The target is an acylphosphatase from the Rhizobium/Agrobacterium group: MQAQREIMVIHGRFDPAPFLAWIVRHARKLGLHNEIAHASGDRIELRTEGPDELLSALEMACLLGPIEAWIDTIDRNLVHEHACDPCSPAFSPPPKNAP

The starting binder is a nanobody of 126 residues: QVQLVESGGGLVQPGGSLRLSCAASGSISSITRMGWYRQAPGKQRELVAHILHDGFTNYADSVKGRFTISRDNAKNTVYLQMNSLKPEDTAVYYCNENTFYYNGGSLRLRKEDPSWGQGTQVTVSS

A model of the two together, with the target as the first chain:
């Protein structure tokens, strides 16, 4: 069971609030850990962690997006483990609510 | 350039069914998102359903459970099966295709997306 850490950057035209809800719902269904680093009407940045196959499935879910989302690009960048910030360990357990 | 031809519209009674087709030609990408949109007179065009190349779908709440989007990859054709039709489904239905490609690690929209065509009229008479 091999987990990868990635930064996924989504560019396009969308409403960020429903798009974030879409991302959280699909990431939870896939069992992926994710953190939102930026969200606006033309760019969403998220840090994701999980097996590459599931990260690719999340990428496809983001390509579809919620109703009226328009996607121009999705960038996926691997993150090195040793770049850990010693002062601010990020950890976000899954929400308690089921999908 | 991708060219889209919609067909299958018509006049039906409430509760009836129709099947729309959207044939795409000229597409050269395996990563596609095809969708059906509709526009009633005096209303904004709204998304009805999307389908990705791999079969993943999404539906507007107003049509969930009544409409089914599907695709035939061999024919590059997308279908919209419309069941339990209601007068509020009356509209011109349009098909759209977006294609994507990888450039390095980035998935990118091909900028030559097709323009909206004439569409196909669906009329549900009460």
């Amino acid at each position: 069971m091999q987990a990868q850490r990635e930064i996924m950057v989504i560019h396009g035209r969308f409403d960020p609030a429903p798009f974030l809800a879409w991302i959280v719902r699909h990431a939870r269904k896939l069992g992926l850990h994710n953190e939102i680093a930026h969200a606006s009407g033309d760019r969403i940045e998220l840090r994701t962690e999980g097996p590459d196959e599931l990260l690719s499935a999340l990428e496809m879910a983001c390509l579809l997006g919620p109703i009226e989302a328009w996607i121009d690009t999705i960038d996926r960048n691997l993150v090195h483990e040793h770049a850990c910030d010693p002062c601010s360990p990020a950890f976000s357990p899954p929400p308690k609510n089921a999908p | 350039q991708v060219q889209l031809v919609e067909s299958g519209g018509g006049l039906v009674q409430p509760g009836g069914s129709l099947r729309l087709s959207c044939a795409a030609s000229g597409s050269i990408s395996s990563i596609t998102r095809m969708g059906w949109y509709r526009q009633a007179p005096g209303k904004q065009r709204e998304l009805v359903a999307h389908i990705l190349h791999d079969g993943f779908t999404n539906y507007a709440d107003s049509v969930k459970g009544r409409f089914t989007i599907s695709r035939d990859n061999a024919k590059n054709t997308v279908y919209l099966q419309m069941n339990s039709l209601k007068p509020e489904d009356t509209a011109v239905y349009y098909c759209n295709e977006n294609t994507f490609y990888y450039n390095g690690g980035s998935l990118r929209l091909r900028k030559e997306d097709p323009s909206w065509g004439q569409g196909t009229q669906v009329t549900v008479s009460s």

The site spans a helical face around target W22 and E59 to L64, a loop from G65 to W70, and the strand that follows. The nanobody's CDR2 lies against the helices, while CDR3 runs alongside the strand. Numbering is sequential along each chain rather than by an antibody scheme.

All structures and binding effects here are computed, not measured. Each round mutates the best design so far and is compared with it.

Round 1. Binder Y102, in CDR3, hydrogen-bonds to target E59. Does predicted binding rise after Y102F?

Result: No, it falls sharply, and the binder can no longer be placed with confidence. Phenylalanine keeps the ring but lacks the hydroxyl, so the bond to the glutamate probably helps anchor this loop.

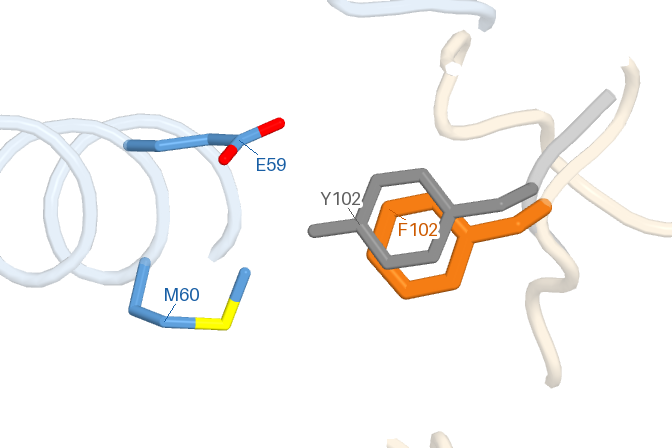
Y102F beside target E59 and M60, with the old side chain in gray, the new one in orange and target residues in blue. Only one of the repeated predictions is pictured each time, with dashes for its possible hydrogen bonds; the text goes by what most predictions agree on, which may be fewer bonds.

Round 2. Binder F56, in CDR2, rests on target A61. L107, in CDR3, touches target E59, L63 and I74 and pairs backbones with I74. Is F56I/L107F favourable or unfavourable for binding?

Result: Strongly unfavourable in the model, with no reliable pose. A rigid ring at 107 may fit poorly where helix meets strand, but either mutation could be responsible.

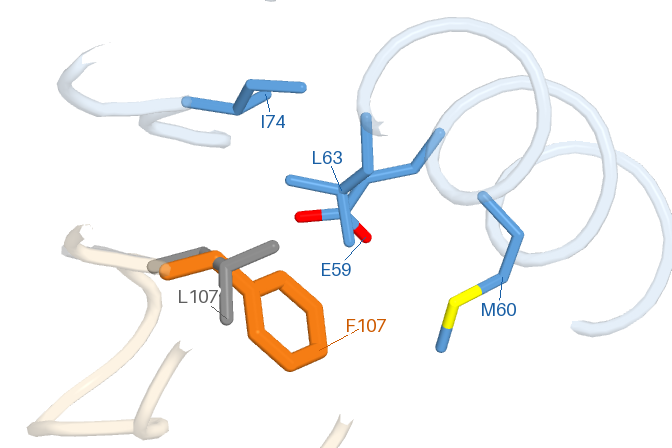
L107F with target E59, M60, L63 and I74.

Round 3. Binder I31, in CDR1, only grazes target L63, and D54, in CDR2, only grazes target M60. Would I31S/D54W be a gain or a loss for binding?

Result: A large predicted loss, leaving the binder's position uncertain. Such marginal contacts do not explain it, although the original residues might help shape their loops.

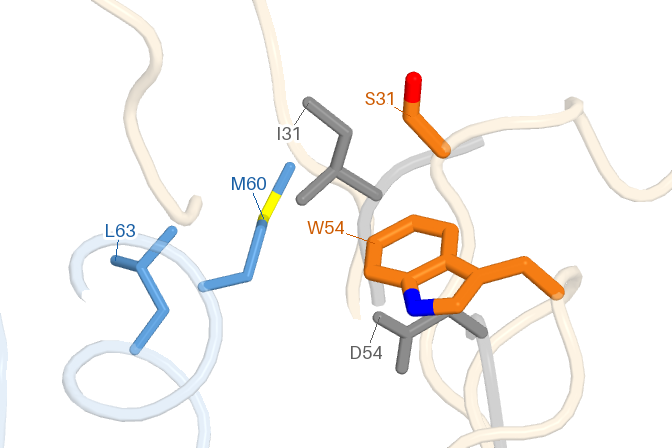
D54W and I31S near target M60 and L63.

Round 4. Binder G105, in CDR3, sits just within reach of target I74, D75 and R76. Good or bad for binding: G105N?

Result: Good, by prediction, and N105 is carried forward. It lies against target R76, forms hydrogen bonds to that residue's backbone, one from its own backbone, and also bonds to target N77. A small polar side chain suits an exposed strand edge, and it appears to extend the pairing between the chains.

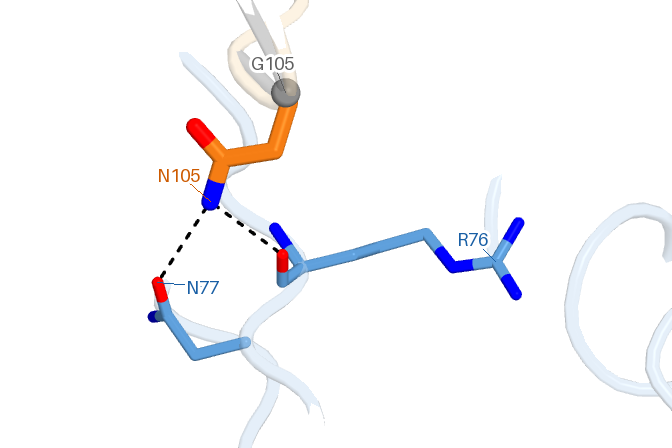
G105N with target R76 and N77.

Round 5. Binder R33, in CDR1, currently leans on target L64, while Y102 touches and hydrogen-bonds to target E59. What does R33P/Y102G do to the strength of the complex?

Result: It is predicted to weaken it greatly, and no dependable pose emerges. Glycine removes the hydroxyl that seemed important in round 1, along with the ring. Proline may add harm by constraining the backbone at 33.

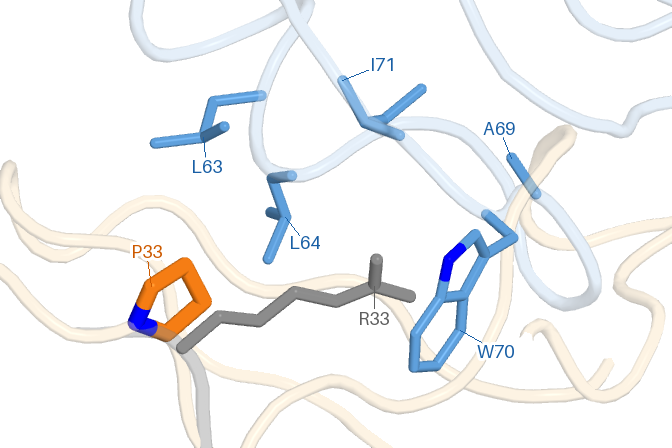
R33P laid onto the earlier design's pose, with target L63, L64 and A69 to I71.

Round 6. Binder N58, in CDR2, contacts target W22 and L64 and bonds to the backbone of G65. F100, in CDR3, rests on target L63. Does predicted binding rise after N58D/F100Y?

Result: Yes, it rises, and both mutations are kept. D58 stays on target W22 but now bonds to the backbone of I67. Y100 retains target L63 and adds both packing and a hydrogen bond to the backbone of I71. Aspartate accepts bonds from backbone NH groups well, and tyrosine adds a polar tip without giving up the ring. Either or both could account for the gain.

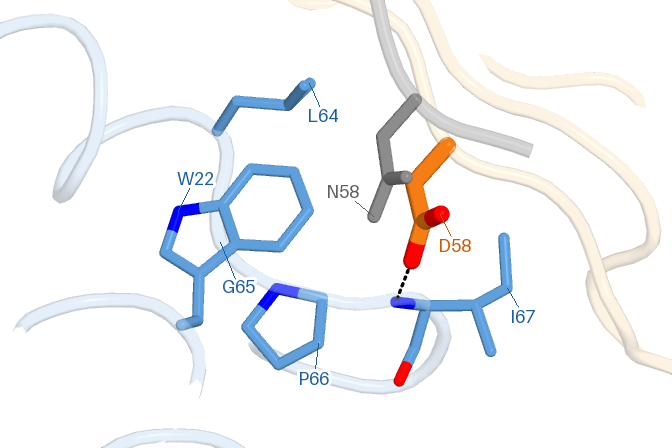
N58D with target W22 and L64 to I67.

Round 7. Binder L52, in CDR2, covers target M60, L63 and L64. L107 touches target E59 and L63 and pairs backbones with I74. Is L52R/L107M favourable or unfavourable for binding?

Result: Very unfavourable, as computed, and the model finds no trustworthy arrangement. Arginine brings a charge to a hydrophobic patch, a plausible cost, although the more flexible methionine may also contribute.

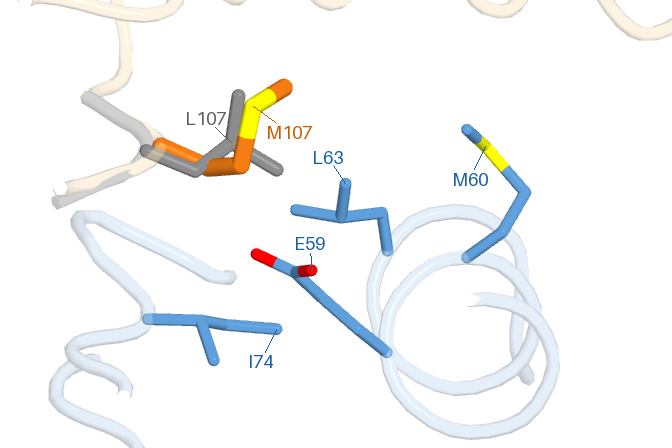
L107M with target E59, M60, L63 and I74.

Round 8. Binder R108, in CDR3, lies against target T73. Would R108N be a gain or a loss for binding?

Result: A large predicted loss, with no convincing pose. One packing contact hardly explains this. Asparagine is shorter and less suited to an extended strand, and the arginine's charge may complement nearby target D72 and D75, but both ideas are conjecture.

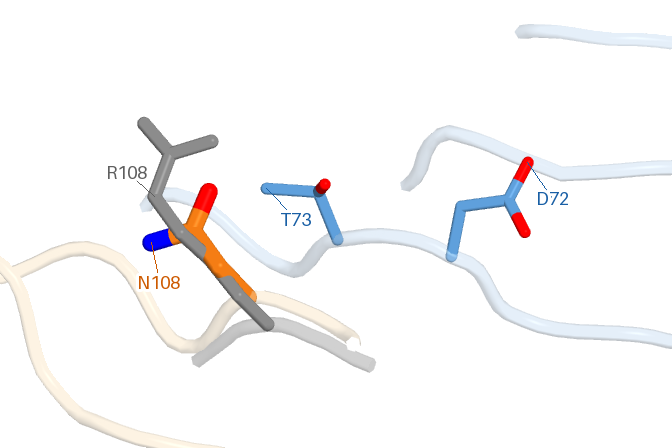
R108N with target D72 and T73.

Round 9. Binder H50, in CDR2, now touches target L64 and I67 and bonds to the backbone of G65. N105 holds target R76 and N77. Good or bad for binding: H50R/N105Y?

Result: Bad, by a wide predicted margin. R50 stays on target L64 and bonds to the backbones of L64 and A69, while Y105 only brushes the strand. Elsewhere, binder R33 bonds to the backbone of target L63, and binder L107 and P114 gain contacts with target I74 and W70, respectively. These additions apparently cannot replace the bonds made by H50 and N105.

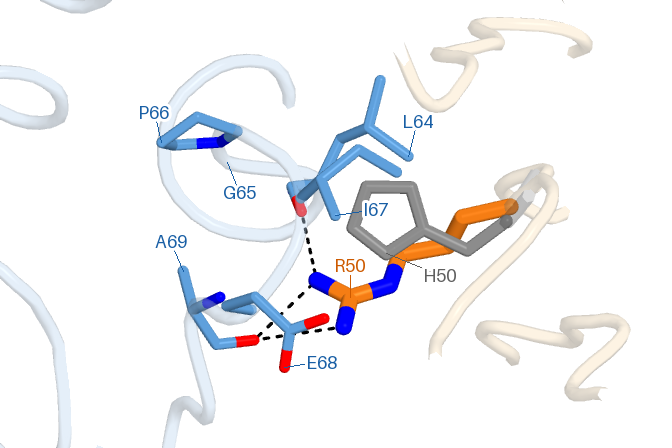
H50R with target L64 to A69.

Round 10. Binder I51, in CDR2, scarcely reaches target L64. L109, in CDR3, rests on target W70 and D72 and pairs backbones with D72. What does I51W/L109K do to the strength of the complex?

Result: It weakens the modelled complex severely. W51 finds no stable contact, and K109 keeps target D72 but leaves W70. Binder N98 also loses target W70, and binder L52 loses target L63. A charge opposite the aspartate may be a poor trade for covering the tryptophan, though the bulk at 51 could also distort CDR2.

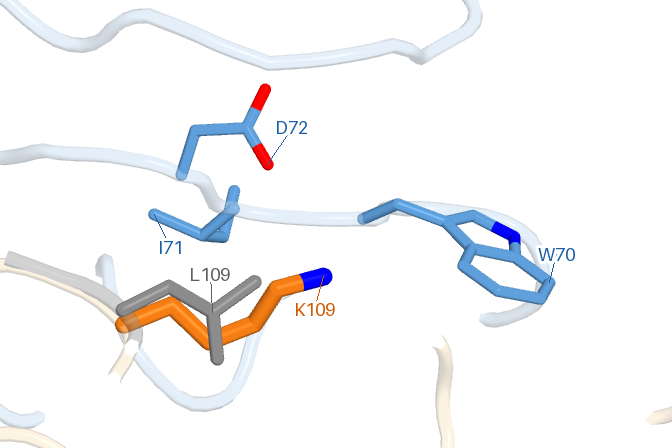
L109K with target W70, I71 and D72.

Round 11. Binder L52 sits on target M60, L63 and L64, and N98, in CDR3, touches target W70. Does predicted binding rise after L52F/N98I?

Result: No, it falls steeply. Both new residues keep the same partners, but binder H50 and D58 lose their bonds to the backbones of target G65 and I67. The extra hydrophobic bulk may nudge CDR2 away from that loop.

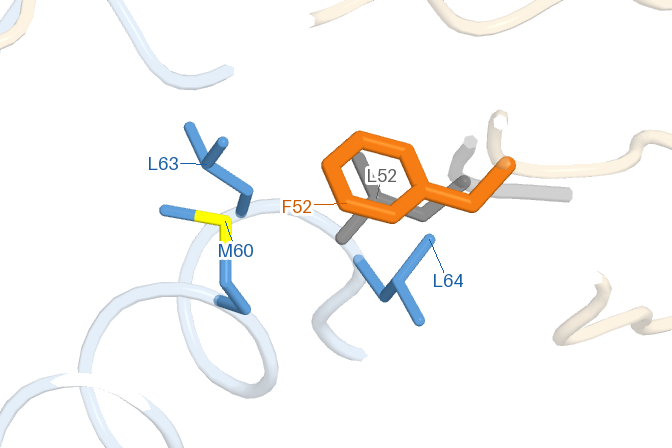
L52F with target M60, L63 and L64.

Round 12. Binder R33 at this stage bonds to the backbone of target A69, and F56 rests on target M60 and A61. Is R33K/F56L favourable or unfavourable for binding?

Result: Favourable in the model, and both mutations are carried forward. K33 lies on target L64 and bonds to the backbones of L63 and L64, while L56 touches target H26, A61 and L64. Lysine's amine suits the free carbonyls at a helix end, and leucine may settle between the helices better than a flat ring. Their separate shares are unknown.

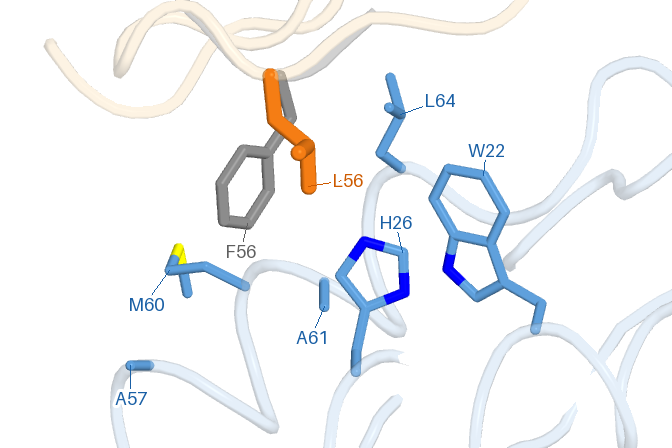
F56L with target W22, H26, A57, M60, A61 and L64.

Round 13. Binder K33 bonds to the backbones of target L63 and L64 and leans on L64. T57, in CDR2, makes only glancing contact with target W22 and L64. Would K33W/T57L be a gain or a loss for binding?

Result: A large predicted loss, and the pose shifts. W33 touches target L64 without the hydrogen bonds, and L57 has no lasting partner. Binder L52 loses target L63, and binder D58 loses target P66. Tryptophan probably cannot replace an amine at the helix end, though L57 may share the blame.

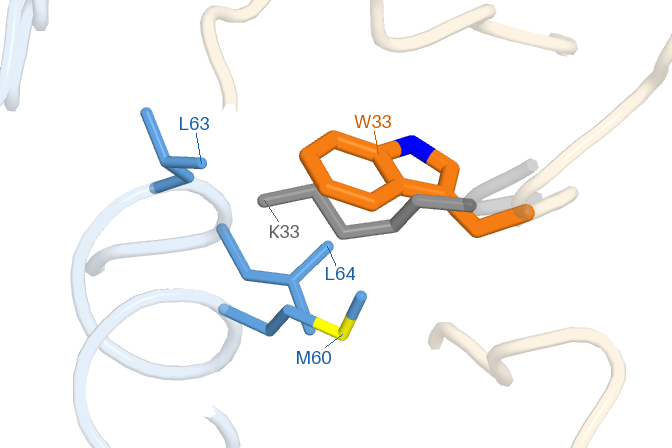
K33W, with the old binder laid onto the new pose, near target M60, L63 and L64.

Round 14. Binder D58 touches target W22 and P66 and bonds to the backbone of I67. Y100 contacts target L63 and I71 and bonds to the latter's backbone. Good or bad for binding: D58H/Y100D?

Result: Very bad in the prediction, which yields no reliable placement. Histidine may be too bulky beside the target loop, and aspartate at 100 replaces a ring with a charge next to hydrophobic residues. Either could suffice.

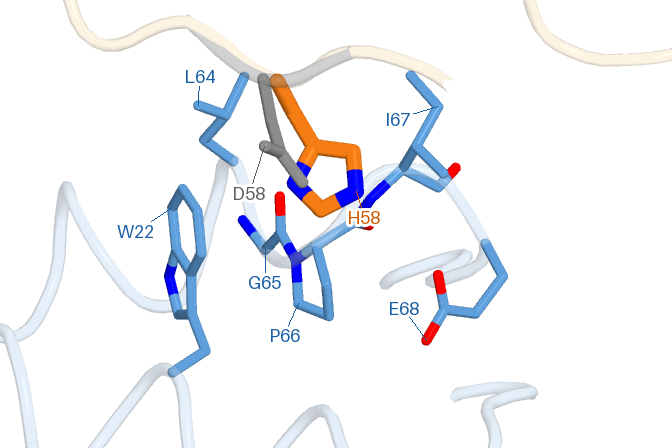
D58H laid onto the earlier design's pose, with target W22 and L64 to E68.

Round 15. Binder H50 touches target L64 and I67, and binder D58 touches target W22 and P66. They bond to the backbones of target G65 and I67, respectively. What does H50Y/D58E do to the strength of the complex?

Result: It weakens it, though less drastically than the earlier predicted losses. Y50 keeps only target L64, E58 keeps only target W22, and binder L56 loses target A61. Both hydrogen bonds disappear even though the charge at 58 is preserved, suggesting that side-chain length matters here.

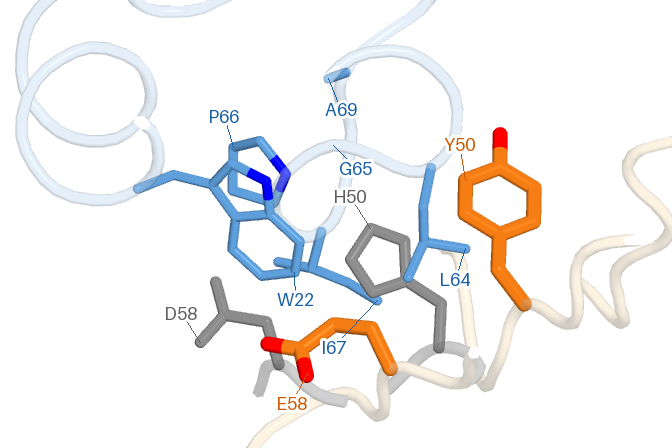
H50Y and D58E with target W22, L64 to I67 and A69.

Round 16. Binder S106, in CDR3, hydrogen-bonds to target D75. Does predicted binding rise after S106D?

Result: No, it drops heavily. D106 has no stable contact, binder N105 loses its bonds to target R76, and binder N98 leaves target W70. Binder L107 now pairs with target R76, while R108 reaches target D75 and L109 reaches target L63. Repulsion between the two aspartates probably pushes CDR3 out of register.

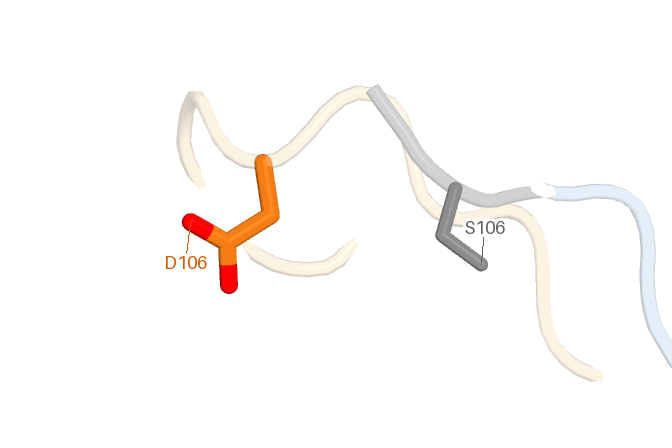
S106D, with the old binder laid onto the new pose and no target residue near enough to draw.

Round 17. Binder L52 covers target M60, L63 and L64, and L56 touches target H26, A61 and L64. Is L52Q/L56Y favourable or unfavourable for binding?

Result: Strongly unfavourable, as modelled. Q52 touches target L63 and L64 and bonds to the backbones of M60 and L64. Y56 rests on target M60 and A61, as phenylalanine did, and binder D58 loses target P66. The new hydrogen bonds seem not to repay the loss of the two leucines' close fit.

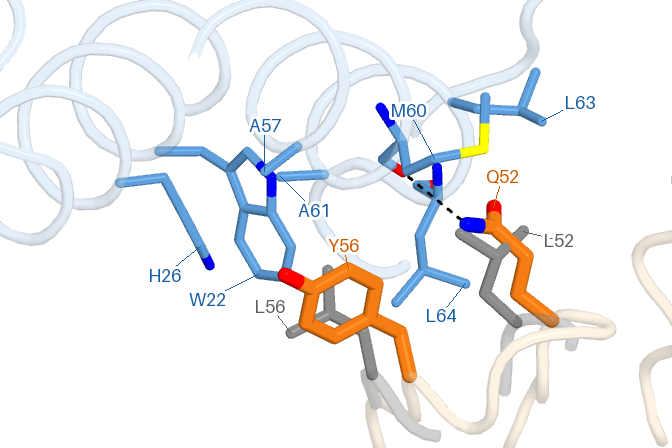
L56Y and L52Q with target W22, H26, A57, M60, A61, L63 and L64.

The best design overall comes from round 12 and carries R33K/F56L/N58D/F100Y/G105N. It has a confidently modelled interface and is predicted to bind far better than the start.

Its sequence is: QVQLVESGGGLVQPGGSLRLSCAASGSISSITKMGWYRQAPGKQRELVAHILHDGLTDYADSVKGRFTISRDNAKNTVYLQMNSLKPEDTAVYYCNENTYYYNGNSLRLRKEDPSWGQGTQVTVSS

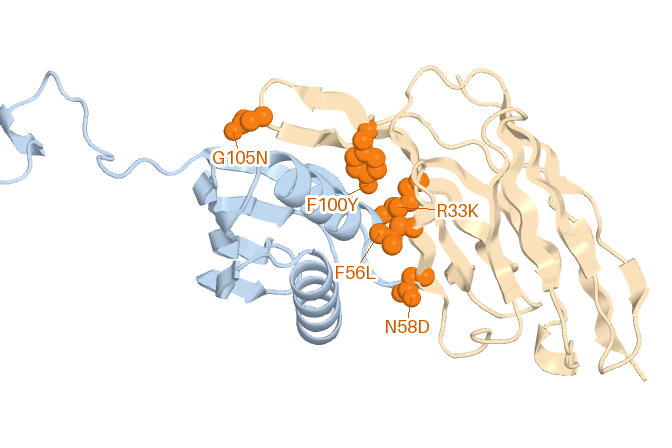
The whole final complex, with the target in pale blue, the binder in pale orange and the side chains that differ from the start as orange spheres.

Against this target, the predictions favor compact hydrophobic side chains surrounded by well-placed hydrogen bonds. Leucines at binder 52, 56 and 107 cover the helical face around target M60, L63 and L64, and another at 109 covers target W70. Lysine at binder 33 meets the helix end, histidine at 50 and aspartate at 58 hold the backbone of the following loop, and tyrosine at 100 reaches the backbone of target I71. Most of these preferences come from paired mutations and remain tentative.

Single mutations give the clearest guidance, all in CDR3, which pairs with the target strand at D72, I74 and R76. The predictions favor tyrosine at binder 102 for target E59, asparagine at 105 for target R76 and N77, serine at 106 for target D75, and arginine at 108 over target T73. They argue against removing the hydroxyl at 102 or placing an acid opposite target D75 and, less firmly, against bulkier residues at binder 50, 52 and 58 or polar replacements for the leucines.